Side-chain swaps in a nanobody designed against an Xre/MbcA/ParS-like antitoxin protein

The target was an antitoxin Xre/MbcA/ParS-like toxin-binding domain-containing protein from Gammaproteobacteria: MRRGIVRRVADLALQIEPDRQRVLQWIVYTRLPVRGGKTTFELACNGQGERVLMLLHGLLAQPGQRPAQLPAMP

The starting binder was a 121-residue nanobody: EVQLVESGGGVVQPGGSLRLSCAASGFTLSGYALYWYRQAAGIERELIASIANRGSAIYVDSVKGRFTISRDNSENTMYLQMNSLRAEDTGLYYCAAIPPWAIFRGGNFYWGQGTLVTVSS

Backbone model:
Amino acid sequence: MRRGIVRRVADLALQIEPDRQRVLQWIVYTRLPVRGGKTTFELACNGQGERVLMLLHGLLAQPGQRPAQLPAMP
Amino acid sequence: EVQLVESGGGVVQPGGSLRLSCAASGFTLSGYALYWYRQAAGIERELIASIANRGSAIYVDSVKGRFTISRDNSENTMYLQMNSLRAEDTGLYYCAAIPPWAIFRGGNFYWGQGTLVTVSS
Repeated sequence: MRRGIVRRVADLALQIEPDRQRVLQWIVYTRLPVRGGKTTFELACNGQGERVLMLLHGLLAQPGQRPAQLPAMP
Repeated sequence: EVQLVESGGGVVQPGGSLRLSCAASGFTLSGYALYWYRQAAGIERELIASIANRGSAIYVDSVKGRFTISRDNSENTMYLQMNSLRAEDTGLYYCAAIPPWAIFRGGNFYWGQGTLVTVSS
């Protein structure tokens, strides 16, 4: 059972997207422009889950702040 | 009409420096997550640096301490300062942008066309 990296990704994603169901679906199904269009699950299996954390880092506020300041959707 | 345009690539000797720029048009970078990717010959495009809207940054280990990503929202531009360049840094460098709300909702990344960096003697 691989608990560490996928849980860390989910915890970080929930700071950006509060809808748990959307985060879980994103982790399982969404292909990411990280390496070859892989999902979070596939990246974790390949030992590349840290790349997902890096992608999500760009979406967060500065360290130590709540990530609630998102741009208005047009 | 939405565009990202990279510039600043060129030929440089090992140990040299380059500063890449990524200018946005058709939208404002404020509020977007911004990224630099690079693609060496025969390798898939890889994420090397990310910067949040509020300016905190993270890097892959191979560039940490040598590269600095930054953003200037008033100039609608992101930068990558590359120092202590090595032959293995040779490749096409791409900038990318996405608003945070879009990544979990099927939104697409905006991509530039790439700027070539060649590190050779």

The site centred on the target's helical stretch from M54 to L59. Around it lay a patch formed by A13, I16, E17, R22 and W26, a loop carrying P33, and the tail from L60 onward. The nanobody set CDR1 and CDR2 against the helix and framework residues against the P33 loop, while CDR3 reached the W26 patch and the tail.

Numbering is sequential along each chain and follows no antibody scheme. Every structure was predicted, and every outcome was inferred from those predictions without any measurement. Each mutant was made from, and compared with, the best design so far, called the parent sequence.

Mutant 1. R54V, in CDR2, ranked about level with the starting design. The arginine had rested against target A61 and Q62 and hydrogen-bonded to Q65 and Q69, whereas valine reached only Q62. Those polar links to the tail apparently added little, and the swap was not kept.

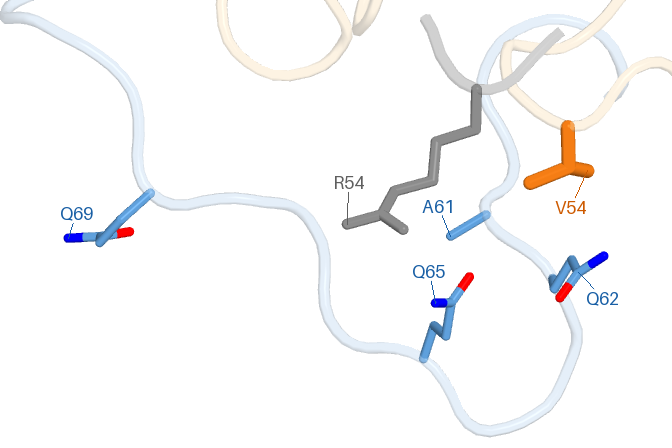
R54V beside target A61, Q62, Q65 and Q69, with the old side chain in gray, the new one in orange and target residues in blue. Each close-up shows one of several predicted models, with close polar atoms joined by dashes; some don't hold up in repeat predictions, and the text doesn't count them.

Mutant 2. I103F, in CDR3, ranked better and became the parent sequence. Isoleucine had sat against target W26, L55 and L59. Phenylalanine kept these neighbours and added L56, though the backbone hydrogen bond to W26 was absent from this model. Binder E44 also met target R35. The larger ring probably filled the hydrophobic hollow more completely.

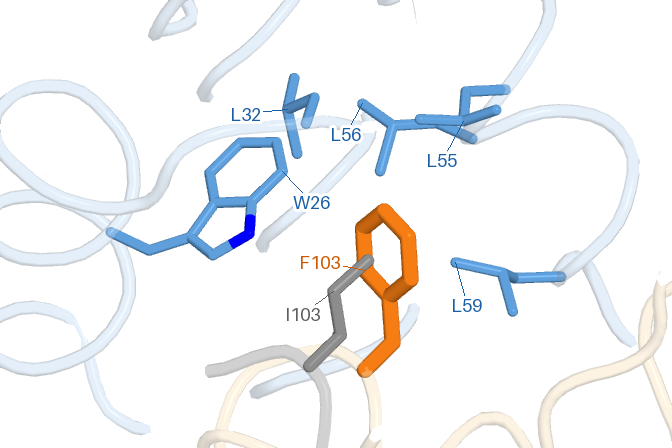
I103F among target W26, L32, L55, L56 and L59.

Mutant 3. The CDR2 swap I58A left the ranking essentially unchanged and was not retained. Alanine still touched target H57 but no longer reached M54. A salt bridge appeared between binder E46 and target R35, which may have offset the lost packing.

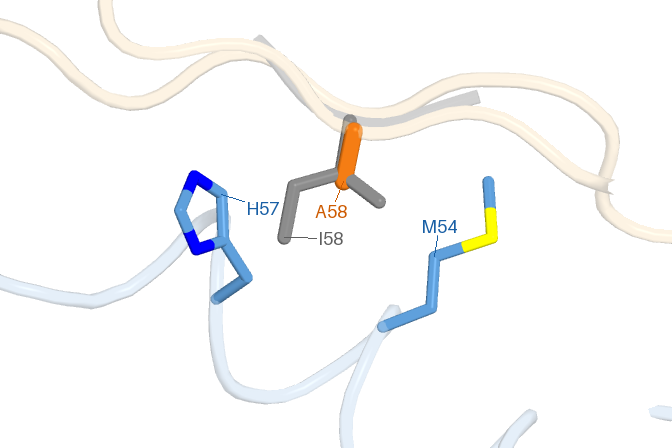
I58A next to target M54 and H57.

Mutant 4. Together, A57G in CDR2 and R105Y in CDR3 ranked better, and both were carried forward. Binder R105 had formed a salt bridge with target E17 but also lay close to the positive R22. Tyrosine packed against both, plausibly relieving the repulsion. Glycine gave up alanine's glancing contact with target H57, binder S56 lost its hydrogen bond to that histidine, and binder F103 gained target L32. Neither swap was tested alone, so the credit could not be divided.

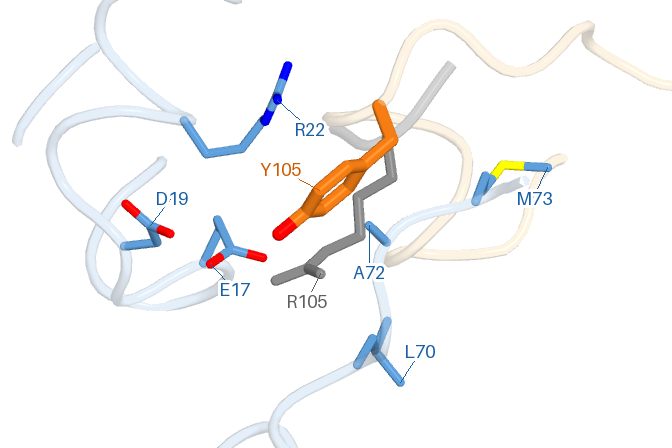
R105Y with target E17, D19, R22 and nearby tail residues.

Mutant 5. G106I, in CDR3, ranked worse. Neither residue made a lasting contact with the target, and binder Y110 actually gained packing against target A72, M73 and P74, so the contacts did not explain the drop. The loop may have needed glycine's backbone freedom.

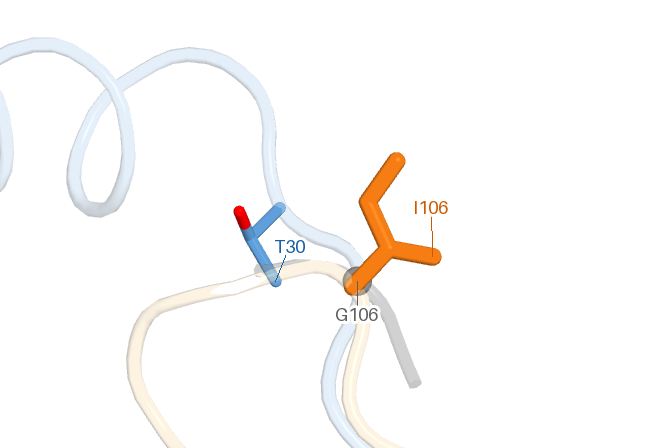
G106I near target T30.

Mutant 6. Combining S50R in CDR2 with F103Y in CDR3 ranked far worse, and the complex could not be modelled reliably. In the parent sequence, the serine had bonded to the backbone of target M54, and the phenylalanine had lain among target W26, L32, L55, L56 and L59. Crowding by arginine, a hydroxyl buried among leucines, or both could have been responsible.

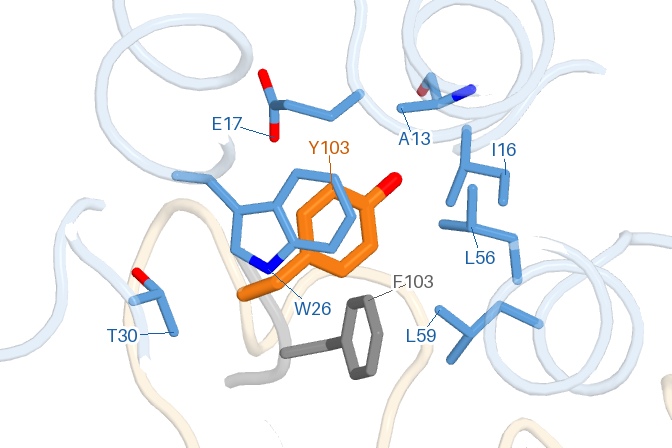
F103Y laid onto the parent sequence's pose, with target residues including W26, L56 and L59.

Mutant 7. With W101R in CDR3, the design ranked worse. Tryptophan had leaned on L70 and M73 in the target's tail, while arginine found no consistent partner. A flexible, charged side chain seemed a poor substitute for a broad ring on this nonpolar surface.

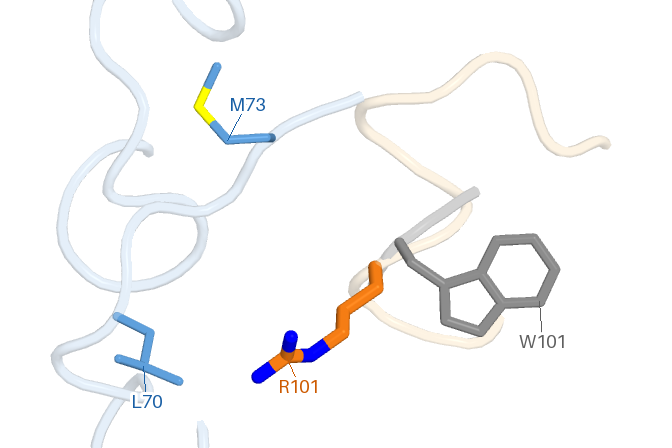
W101R alongside target L70 and M73.

Mutant 8. S50G, in CDR2, ranked worse. Serine's hydrogen bond to the backbone of target M54 disappeared, and glycine only grazed that residue. This suggested that the small hydroxyl helped seat the nanobody on the helix.

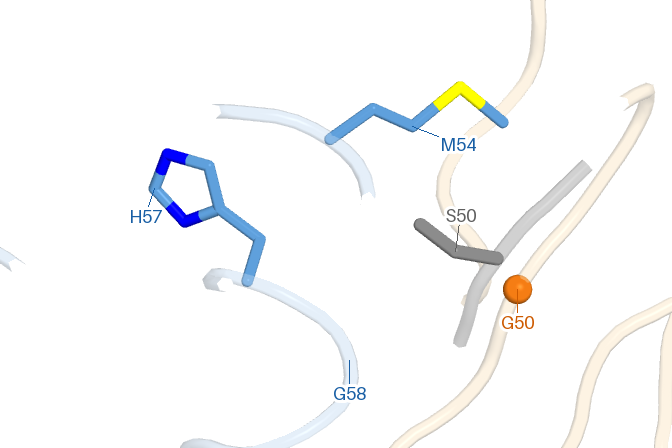
S50G facing target M54, H57 and G58.

Mutant 9. A52D, in CDR2, ranked far better and joined the parent sequence. Alanine had only brushed target H57, whereas aspartate packed against H57 and L60. Nearby, binder N53 gained a backbone-to-backbone hydrogen bond with target L60, the backbone of binder G31 bonded to target Q62, and binder R54 met target A61. Contacts from binder P100 to target L59 and binder F103 to target L32 were lost. Since aspartate formed no salt bridge, the benefit more likely came from a closer fit of the loops around the helix end.

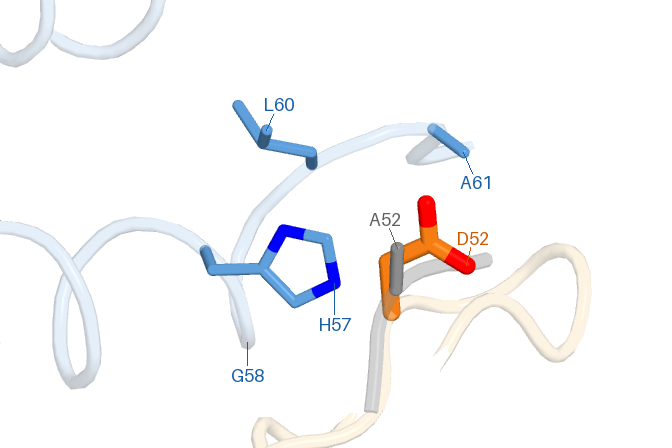
A52D with target H57, G58, L60 and A61.

Mutant 10. The pairing of R54V in CDR2 and F103L in CDR3 ranked far worse. Valine lost arginine's contact with target A61. Leucine kept the backbone bond to target W26, which was present again in the parent sequence, but fell short of target L56. Several other CDR2 contacts also went. Because R54V had been harmless earlier, leucine was the likelier cause, although the CDR2 contacts had changed since that test.

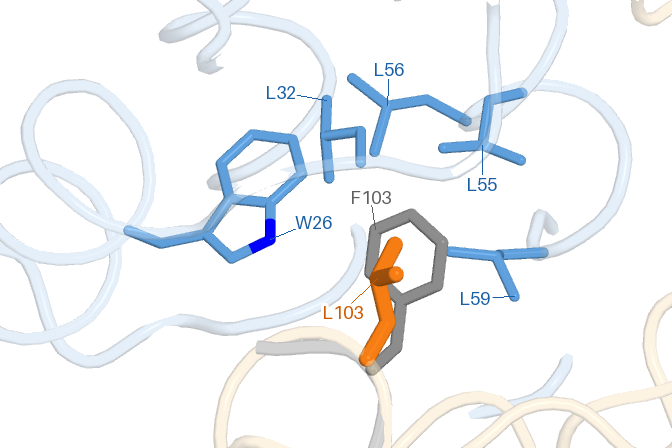
F103L among target W26, L32, L55, L56 and L59.

Mutant 11. Y35K in CDR1 plus S50T in CDR2 ranked far worse, leaving no trustworthy placement on the target. The tyrosine had covered target L55 and G58 and bonded to the L55 backbone, while the serine had bonded to the backbones of target M54 and G58. Lysine's charge or threonine's extra methyl may have disrupted this close fit, but their effects were not separated.

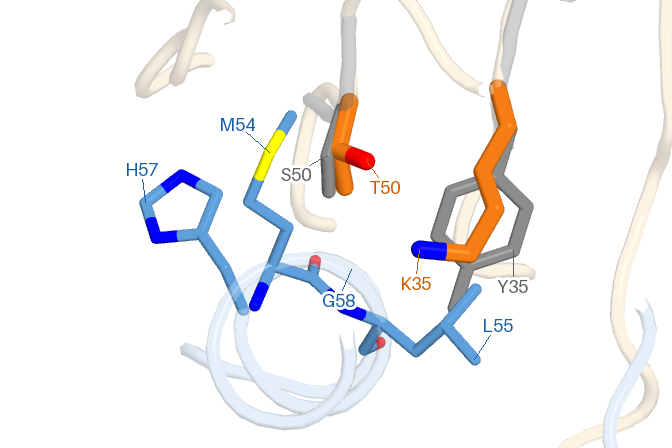
Y35K and S50T laid onto the parent sequence's pose, beside target M54, L55, H57 and G58.

Mutant 12. F104P, in CDR3, ranked far worse, and the predicted docking became uncertain. Phenylalanine had nestled among target A13, I16, E17, R22, W26, L56 and L59, with a backbone hydrogen bond to R22. Proline offers much less surface, restricts the backbone and lacks an amide hydrogen, so it probably removed an anchor and distorted the loop.

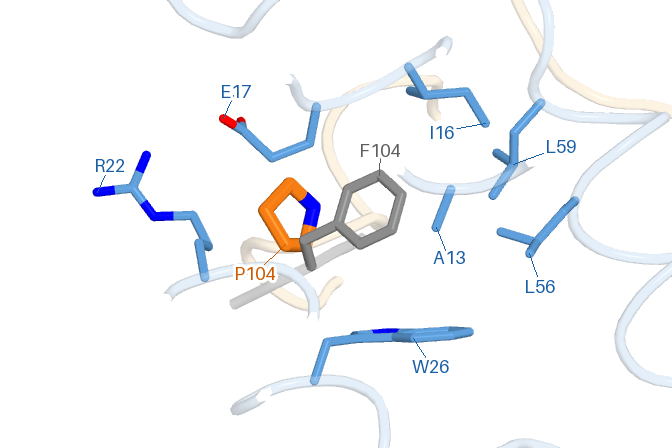
F104P with target A13, I16, E17, R22, W26, L56 and L59.

Mutant 13. The design carrying I58N in CDR2 ranked worse. Asparagine still touched target M54 and H57, but hydrogen bonds from binder S50, N53 and S56 to target G58, L60 and H57, respectively, were lost, despite some new packing nearby. Alanine had been tolerated in an earlier parent sequence, so polarity beside the methionine seemed a likelier problem than size.

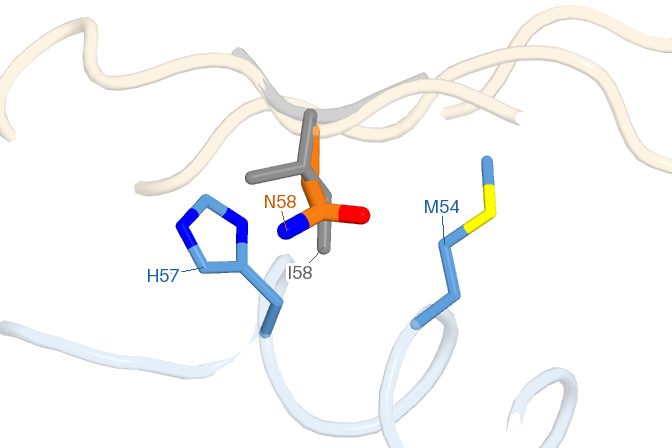
I58N next to target M54 and H57.

Mutant 14. G57S, in CDR2, ranked worse. Both residues merely skimmed target H57, but the neighbours shifted. Binder D52 traded target H57 for G58, and binder S50 and N53 lost hydrogen bonds to the target backbone. Glycine may have allowed a loop shape that a side chain disfavored.

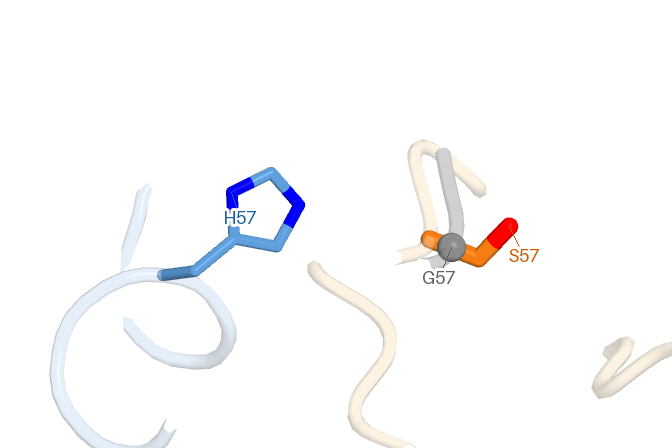
G57S near target H57.

Mutant 15. W101R, tried again in CDR3 of the newer parent sequence, ranked far worse. Tryptophan's packing against target L70, P71 and M73 gave way to an arginine contact with P67. Binder D52 also lost target H57 and L60, although binder P100 and F103 gained some packing. As before, the tail appeared to prefer the large ring.

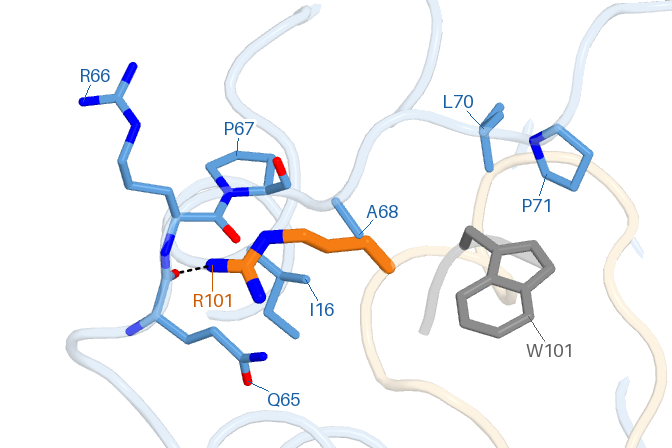
W101R with target I16 and tail residues including P67, L70 and P71.

Mutant 16. The adjacent CDR3 swaps F104Y and Y105W ranked far worse and yielded no dependable model of the complex. The phenylalanine had filled the largely nonpolar pocket around target I16 and W26, and the original tyrosine had rested on target R22. An added hydroxyl in the pocket or a bulkier ring beside it may not have fitted, but neither could be blamed alone.

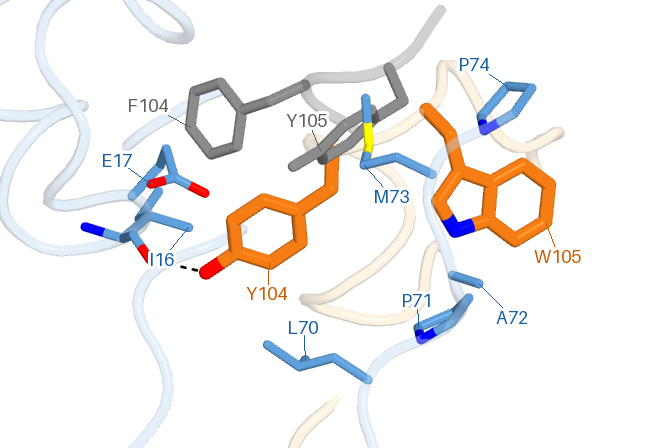
F104Y and Y105W with target I16, E17 and L70 through P74.

Mutant 17. On its own, F103V in CDR3 ranked far worse. Valine retained the backbone bond to target W26 and packing against W26 and L59, but missed L55 and L56. Some CDR1 and CDR2 contacts also vanished. Like isoleucine and leucine, it failed to reach target L56, supporting the idea that this hollow needed the phenyl ring's length.

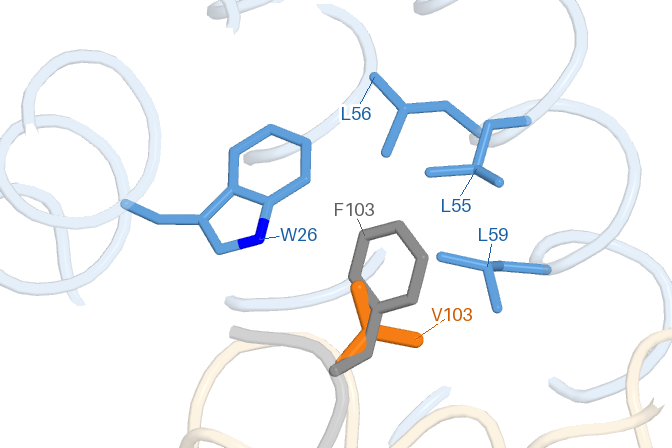
F103V among target W26, L55, L56 and L59.

Mutant 18. N53F in CDR2 with Y105H in CDR3 ranked far worse. Phenylalanine lay against target L59, L60 and A61 but lacked asparagine's hydrogen bonds to the L60 backbone, and neighbouring bonds from binder G31 and S50 went too. Histidine stayed on target R22 and added a hydrogen bond to E17. The losses pointed toward N53F without isolating it.

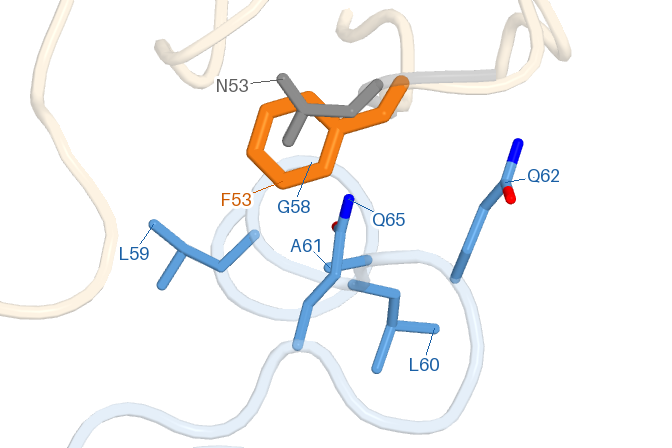
N53F beside target G58 through Q62, and Q65.

Mutant 19. The single CDR2 swap N53S ranked worse. Serine still bonded to the backbone of target L60, but the backbone-to-backbone bond and the packing against target A61 and Q62 were gone. Binder G31 and F103 also lost their backbone bonds to the target. Asparagine seemed to combine reach and polarity in a way that neither replacement matched.

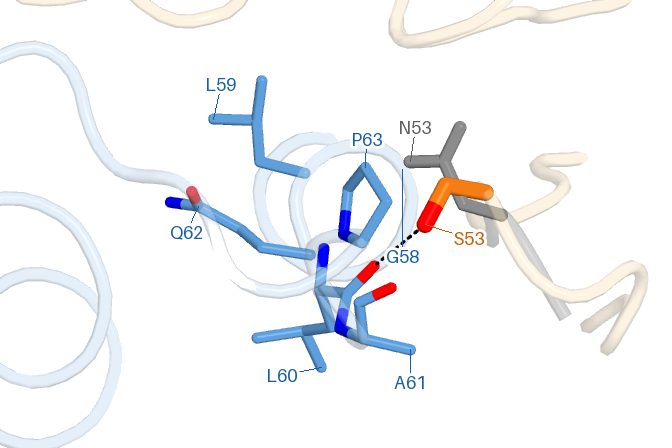
N53S beside target G58 through P63.

The best design overall was mutant 9, which carried A52D, A57G, I103F and R105Y. It ranked far better than the start, and its interface was predicted with confidence.

Its sequence was: EVQLVESGGGVVQPGGSLRLSCAASGFTLSGYALYWYRQAAGIERELIASIDNRGSGIYVDSVKGRFTISRDNSENTMYLQMNSLRAEDTGLYYCAAIPPWAFFYGGNFYWGQGTLVTVSS

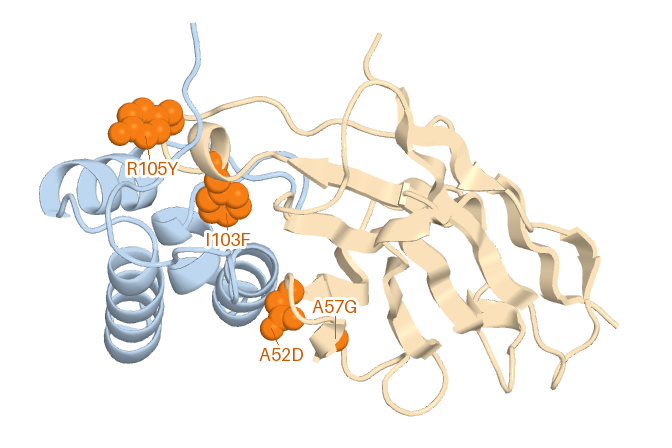
The whole final complex, with the target in pale blue, the binder in pale orange and side chains that differ from the start as orange spheres.

Against this target, the predictions favored aromatic side chains in the binder's CDR3: W101 on target L70, P71 and M73, F103 reaching from target W26 to L56, and F104 in the pocket around target A13 and I16. They disfavored arginine at 101, smaller aliphatic residues at 103, proline at 104 and isoleucine in place of G106. A neutral Y105 beside target R22 looked preferable to arginine, and tyrosine at 103 or 104 looked risky, though those readings rested on paired swaps.

Along the target's central helix and its end, the predictions favored compact polar residues in the binder's CDR2: S50 and N53 bonding to the target backbone, and D52 fitting against target H57 and L60. These were supported by glycine at binder position 57 and a nonpolar residue at 58. Binder Y35 lay on the same helix, while Y37, F109 and W111 covered target P33, but none of them was tested singly. The changes to avoid on this side were those that disturbed the hydrogen bonds to the target backbone, since new packing elsewhere did not make up for them in predicted binding.